Q: An aspartate sits just after a glycine in a loop of UPF0235 protein ENN11_01665, an archaeal target. What is the prospective binder?

The target reads: MYSKAISETGDGVLIDVMVVPNSKETAMEWDPWRSRVRVKVRARPAKGKANEEVVEVFSSVGPSRIIRGHRSREKTVLIEASPDEVTSFLASYLQKS

The starting antibody Fv reads: VH: QVHLEESGGGLVKPGGSLRLSCVASGFDFELYSISWIRQAPGKGLEWLSYIFGIDGFTSNADSMKGRFTISRDNARSSLYLQVHSLRVEDTAVYYCARVNAGKSRSSRPLDHWGQGTLVTVSS VL: QSALTQPPSASGTPGQRVTISCSGSSSLSGGDSIHWYQQLPGTAPKLLIYSDNERASGVPDRFSGSRSGTSASLAISGLRSEDEADYYCAAYFRSSRQFVFGTGTKVTVL

Predicted structure:
């Protein structure tokens, strides 16, 4: 299901996300309506704090940055990691129901 | 079939500049980082720089000291290396090579290389 | 530029096994992988082994790679005259986004 949000490139993996700021805890869930991974972050949506936290979530897998949607809740993140590494990471979050 | 072809080498005097080119075919150029590597005569391989396809983010060897500028034109499937203030020790064959993300541990092998272009810096 | 250290040369007779080591003063203890490149005389390098032990397309199974802690090794079994070449290990250090090549090993077939 969440494979629709993932694109493989020679540079790493692109993930289409939907950012939900002001959450009680960091979490991820699948958004089938938008075909995006919903990323809940604690940070407020001001002054790039949410963006920093979104990048930090994925940085445990590999160096990461937002490449599209800096001023939108709909973002694309590049993760400099293999598809297997990213898939394993997402499975650990998205298997929780 | 993946193909990379360098050009723009030649004989140049110290202090001069050159722009090296690498033309790619047989793959979606914009999806891959491409790297420049050089090899001085009789010496080993020295990585210089690479540039991401997706957003143009760059990384350079610590020893480059800013004399080399990498760029790309995705519409022309082309990679460039602008070399300034050339020195005799910059004499080398310059290669471009495609960076792959790898299969596990994301280790970025250089999976396809061009044949190289020779830069000779001599007074 | 920091390089991974290799012996400058190695040799063997046809049919023998040759092993080339690759070690780094900077950390290979992390998750970074080693690649191996073959450079035949007068030619561009080509990818031989990637991700420590995976053979690139078209590479015979007499070439193998292994990794133990801070060291990596390339082995050539059943040495042939066409294996006479320079061999380079390399790594990509993901956290610093740096490629590093080894110092190179000339393999001679006696």
């Amino acid at each position: 299901m969440y494979s629709k949000a993932i694109s493989e490139t020679g540079d790493g993996v692109l993930i289409d996300v939907m950012v939900v700021p002001n959450s009680k805890e960091t979490a991820m869930e699948w958004d089938p309506w938008r075909s995006r991974v919903r990323v809940k972050v604690r940070a407020r949506p001001a002054k790039g704090k949410a963006n920093e936290e979104v990048v930090e979530v994925f940085s445990s897998v590999g160096p990461s940055r937002i490449i599209r949607g800096h001023r939108s809740r709909e973002k694309t993140v590049l993760i400099e990691a293999s598809p297997d590494e990213v898939t394993s990471f997402l499975a650990s979050y998205l298997q929780k129901s | 079939q993946v193909h990379l072809e360098e050009s723009g080498g030649g004989l140049v005097k110290p202090g001069g500049s050159l722009r090296l080119s690498c033309v790619a075919s047989g793959f979606d150029f914009e999806l891959y980082s491409i790297s420049w590597i050089r090899q001085a005569p009789g010496k080993g391989l020295e990585w210089l720089s690479y540039i991401f396809g997706i957003d143009g983010f760059t990384s350079n060897a610590d020893s480059m000291k800013g004399r080399f500028t990498i760029s790309r034109d995705n519409a022309r499937s082309s990679l460039y290396l602008q070399v300034h203030s050339l020195r005799v020790e910059d004499t080398a064959v310059y290669y471009c090579a495609r960076v792959n993300a790898g299969k596990s541990r994301s280790s970025r092998p250089l999976d396809h290389w061009g044949q190289g272009t020779l830069v000779t810096v001599s007074s | 530029q920091s390089a991974l250290t290799q012996p400058p040369s190695a040799s063997g007779t046809p049919g023998q096994r040759v092993t080339i080591s690759c070690s780094g003063s900077s950390s290979l203890s992390g998750g970074d992988s080693i690649h191996w490149y073959q450079q035949l005389p007068g030619t561009a390098p080509k990818l031989l082994i990637y991700s420590d032990n995976e053979r690139a397309s078209g590479v015979p199974d007499r070439f193998s790679g292994s990794r133990s802690g801070t060291s990596a090794s390339l082995a050539i079994s059943g040495l042939r005259s066409e294996d006479e070449a320079d061999y380079y290990c390399a790594a990509y250090f993901r956290s610093s986004r740096q490629f590093v090549f080894g110092t190179g090993t000339k393999v001679t077939v006696l």

A: The Fv's loops face that aspartate, D11, and nearby strands. Nothing here is synthesized or tested; structures and binding effects are all predictions. Numbering is sequential along each chain. Binder residues are marked heavy or light, and the rest are the target's. The baseline is the best design so far.

Q: Are heavy F57R and light R94S worth keeping?

A: No, predicted binding declines. Heavy F57 rests against R65, while light R94 pairs with E85 and hydrogen-bonds to the V61 and E80 backbones. The variant has no reliable pose. Arginine beside R65 may be repelled, and serine lacks the reach, but their effects are inseparable here.

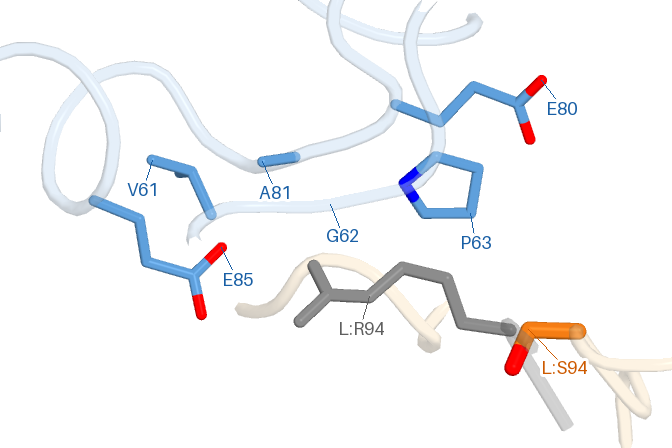
Light R94S near V61, P63, E80 and E85, with the old side chain gray, the new one orange and target residues blue. Only one of the repeated predictions is pictured each time, with dashes for its possible hydrogen bonds; some don't hold up in repeat predictions, and the text doesn't count them.

Q: Is heavy R105H likely to strengthen binding?

A: No, it is probably neutral. This CDR-H3 arginine only grazes S82 and E85, and histidine grazes S82, so little is at stake.

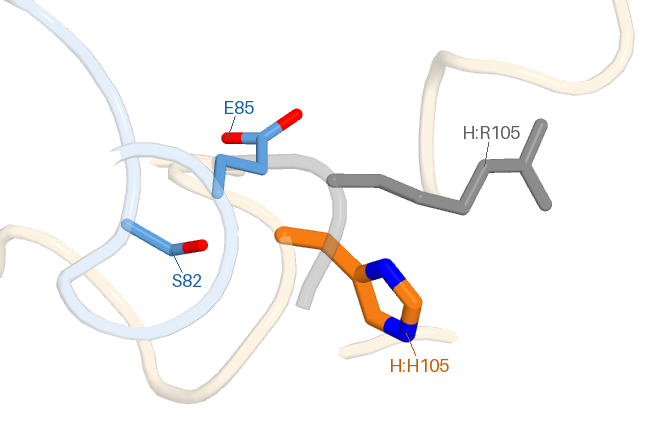
Heavy R105H beside S82 and E85.

Q: With heavy L31Q and S33G, does the variant bind less well than the baseline?

A: No, it is predicted to bind better and becomes the baseline. Both CDR-H1 positions keep their backbone hydrogen bonds, heavy 31 to G10 and heavy 33 to D11. Serine's side-chain bond to D11 goes, while light Y92 gains one to E80. The loop may settle better, though neither mutation alone can be credited.

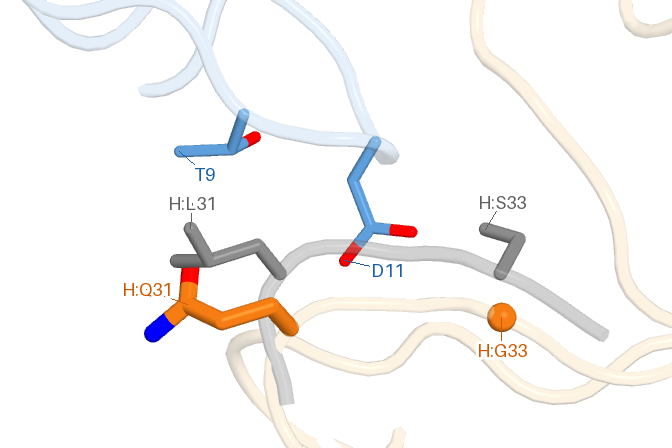
Heavy L31Q and S33G beside T9 and D11.

Q: After heavy Y32R and I54L, how well does it bind?

A: Probably about as well as before, so the baseline stays. Arginine loses heavy Y32's faint contact with G10 and D11. Leucine in CDR-H2 keeps contact with D11 and L14, trading I67 for T9. Heavy R105 gains a salt bridge to E8, perhaps offsetting the lost CDR-H1 backbone bonds.

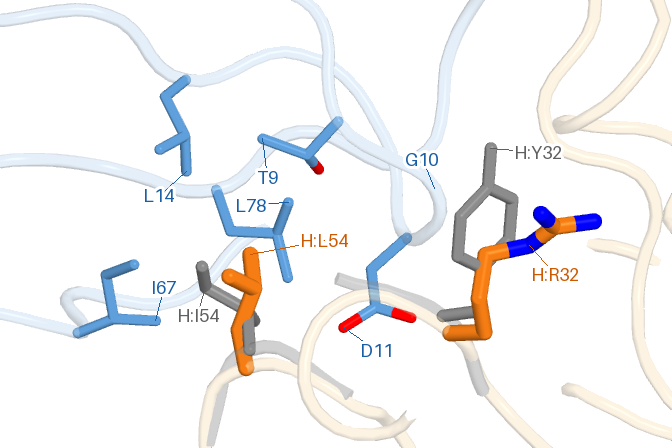
Heavy I54L and Y32R around T9, G10, D11, L14 and I67.

Q: Does heavy D55Y make the binder less effective?

A: Yes, far less in the prediction, with no dependable pose. Heavy D55 forms a salt bridge with R65 and lies against I67. Tyrosine is bulkier and cannot supply that negative charge.

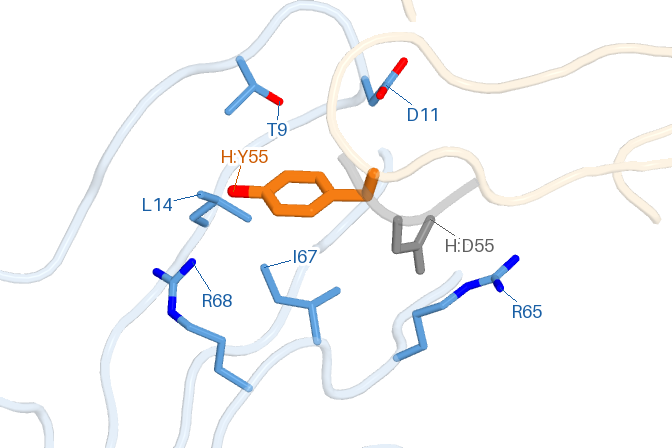
Heavy D55Y near R65 and I67.

Q: Would heavy Q31M and G53E be worth adopting?

A: No, modelled binding drops sharply and the pose becomes uncertain. Heavy Q31 bonds to G10, and heavy G53 to D11, through their backbones. Glutamate may crowd and repel D11, although methionine could share the blame.

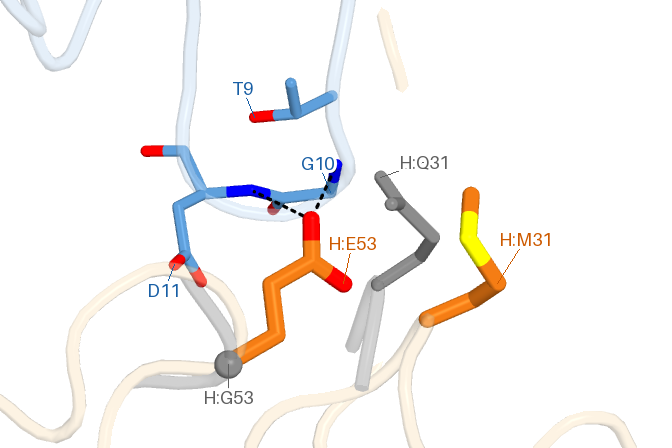
Heavy G53E and Q31M near T9, G10 and D11.

Q: Are heavy Q31L and light R94G likely to strengthen binding?

A: No, they are probably neutral and are not kept. Leucine preserves the G10 backbone bond. Glycine in CDR-L3 gives up light R94's hydrogen bonds and E85 salt bridge, merely brushing P63. That arginine therefore seems dispensable, which casts suspicion on heavy F57R in the earlier pair.

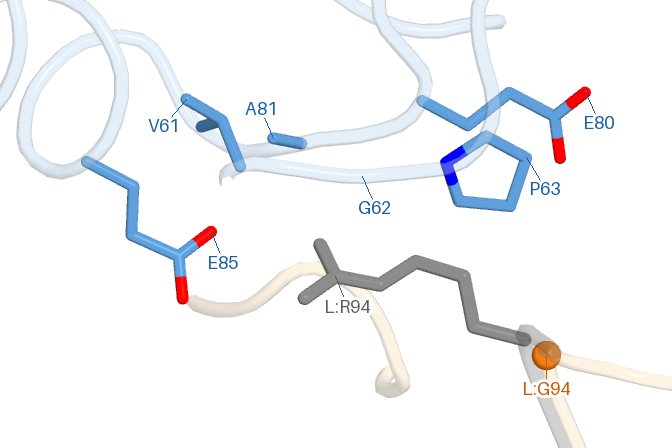
Light R94G near V61, P63, E80 and E85.

Q: Does the variant with heavy F52G and R108M bind less well?

A: Yes, much less well by prediction. Heavy F52 covers D11, L78 and E80, whereas glycine scarcely reaches D11. Heavy R108 bonds to the D11 backbone and pairs with E80; methionine holds no lasting contact. Either loss could matter.

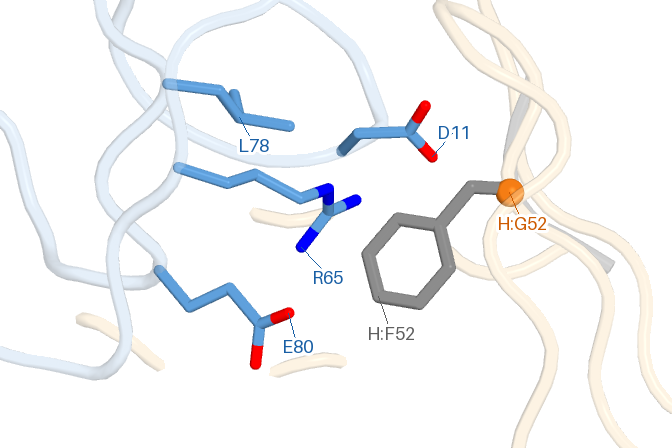
Heavy F52G near D11, R65, L78 and E80.

Q: How well does it bind after heavy D55P?

A: Probably far less well, and no trustworthy pose emerges. Proline cannot replace the salt bridge to R65 and may also distort CDR-H2.

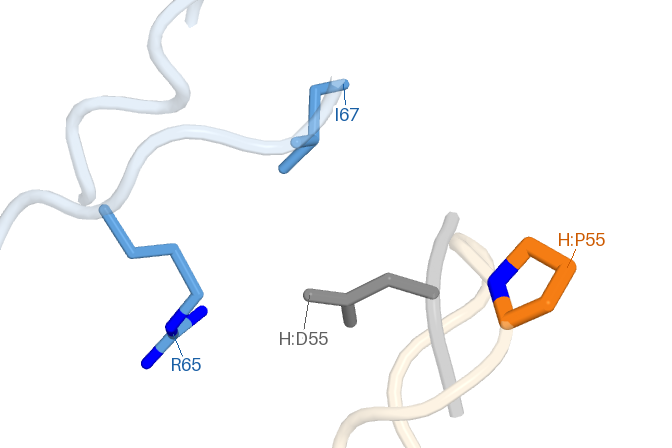
Heavy D55P beside R65 and I67.

Q: Do heavy D55S and light Y92P make it less effective?

A: Yes, the predicted loss is large, with the pose unresolved. Serine cannot form the R65 salt bridge, and proline cannot make light Y92's hydrogen bond to E80. The pair clouds attribution, but the failing replacements at heavy 55 all lack its charge.

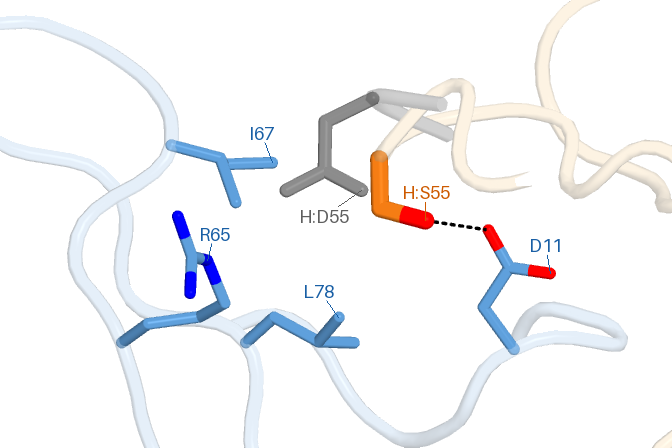
Heavy D55S near D11, R65, I67 and L78.

Q: Is heavy R105S worth keeping?

A: Yes, predicted binding improves, making this the baseline. Heavy R105, by now paired with E85, gives way to a serine that touches G10 and bonds to its backbone. A small polar residue may fit this loop more easily, even though the backbone bonds from heavy Q31 and G33 disappear.

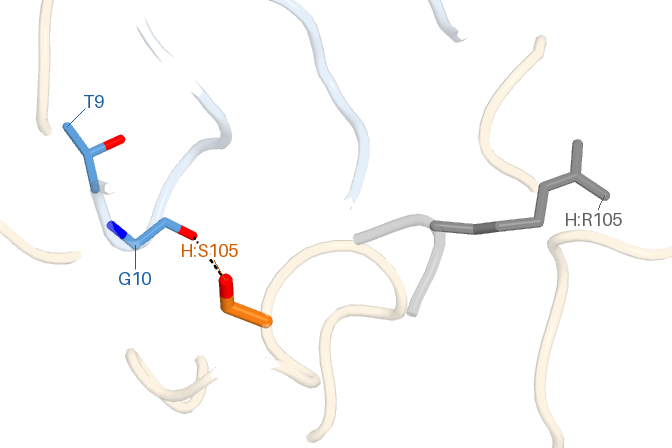
Heavy R105S near T9 and G10, with the old binder overlaid on the new pose.

Q: Is heavy F52L likely to strengthen binding?

A: No, it probably weakens it greatly. Leucine keeps the D11 contact but loses the ring's packing against L78 and E80, and heavy Y50 loses a hydrogen bond to D11. In this pose, the smaller side chain may leave a gap.

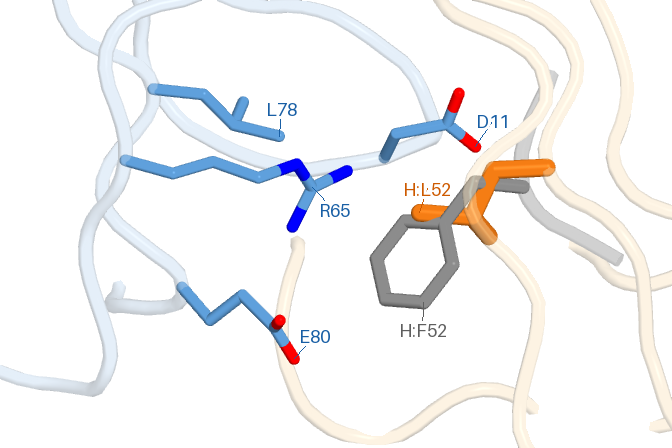
Heavy F52L near D11, R65, L78 and E80.

Q: Does the heavy A101I variant bind less well?

A: No, it is expected to bind better and is carried forward. Alanine in CDR-H3 hardly meets G10. Isoleucine packs against D11, G12, A81 and S82 and makes a backbone bond with G10, plausibly filling space between the two target loops. The pose shifts, restoring the backbone bonds from heavy Q31 and G33 while shedding others, including light Y92's bond to E80.

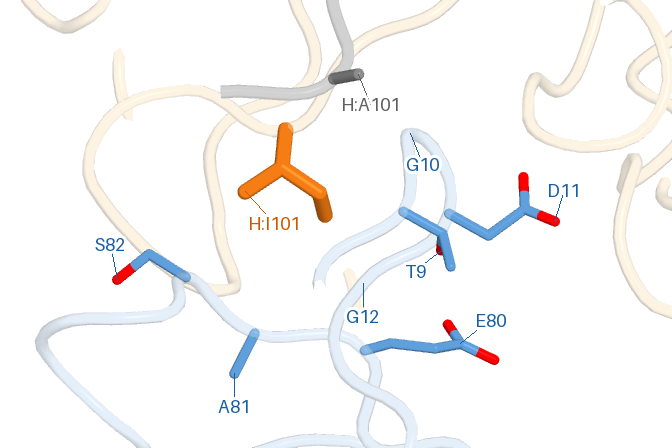
Heavy A101I among G10, D11, G12, A81 and S82, with the old binder overlaid on the new pose.

Q: After heavy F52L and S106Y, how well does it bind?

A: Probably better than before, and both are kept. Leucine again retains only D11, but heavy F52 has already left L78 in this baseline, and heavy I54 now picks up that contact. Neither serine nor tyrosine at heavy 106 steadily touches the target. The shifted pose may make the ring expendable, or tyrosine may help indirectly; the contacts do not settle it.

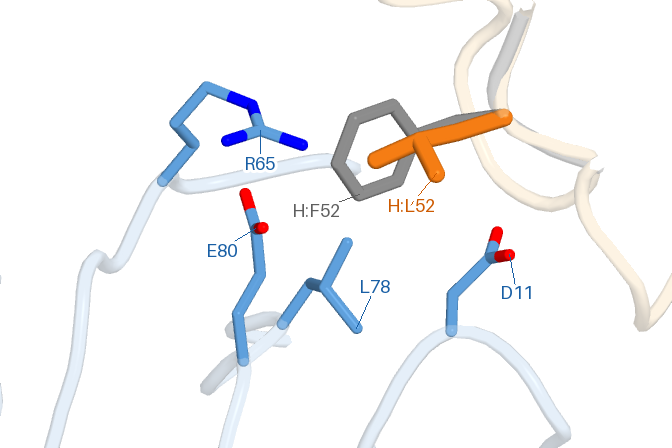
Heavy F52L beside D11, R65, L78 and E80.

Q: Do heavy G53L and light R97Y make the binder less effective?

A: Yes, far less as modelled, with no convincing pose. Leucine may crowd heavy G53's backbone bond to D11. Tyrosine removes light R97's like charge near R65, but also its salt bridge with E80. Either mutation could be responsible.

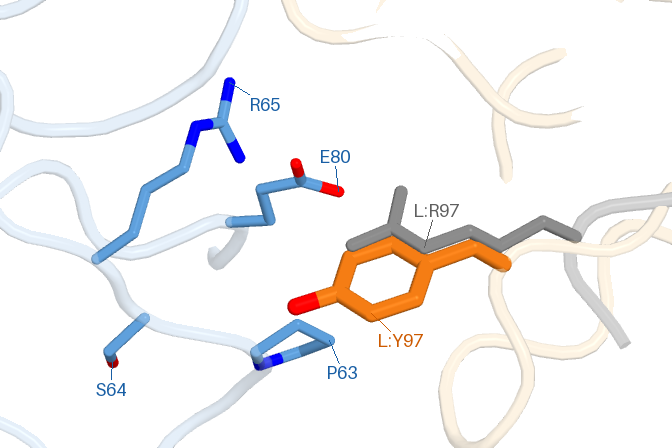
Light R97Y near P63, R65 and E80.

Q: Which design comes out best?

A: The one carrying heavy L31Q, S33G, F52L, A101I, R105S and S106Y. It has a confidently modelled interface and is predicted to bind far better than the start.

Its sequences are: VH: QVHLEESGGGLVKPGGSLRLSCVASGFDFEQYGISWIRQAPGKGLEWLSYILGIDGFTSNADSMKGRFTISRDNARSSLYLQVHSLRVEDTAVYYCARVNIGKSSYSRPLDHWGQGTLVTVSS VL: QSALTQPPSASGTPGQRVTISCSGSSSLSGGDSIHWYQQLPGTAPKLLIYSDNERASGVPDRFSGSRSGTSASLAISGLRSEDEADYYCAAYFRSSRQFVFGTGTKVTVL

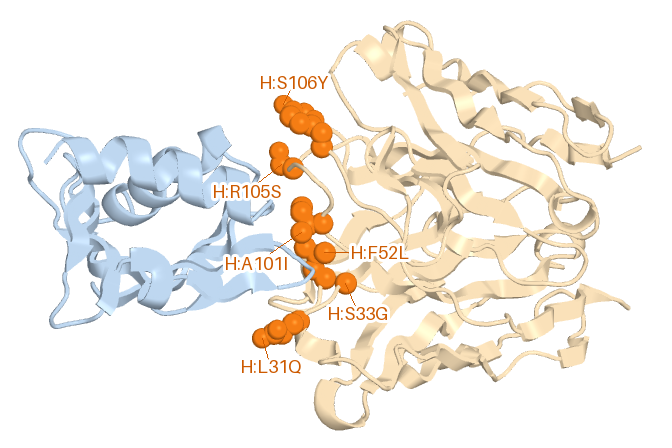
The final complex, with the target pale blue, the binder pale orange and side chains changed from the start as orange spheres.

Q: What does this target want from a binder?

A: The predictions favor backbone hydrogen bonds around G10 and D11, from heavy 31, 33, 53, 54 and 101. Glycine suits heavy 33 and 53, with small serine at heavy 105 and bulkier isoleucine at heavy 101. Heavy 54 takes an aliphatic side chain against L14 and its neighbors. R65 favors aspartate at heavy 55, with phenylalanine alongside at heavy 57, while E80 pairs with arginines at heavy 108 and light 97.

The clearest thing to avoid is losing heavy D55. Enlarging heavy G53, putting a positive charge at heavy 57 and replacing either arginine at E80 also look risky, though that evidence comes from paired mutations. Shrinking heavy F52 is favored only as leucine, in the company of heavy I101 and Y106.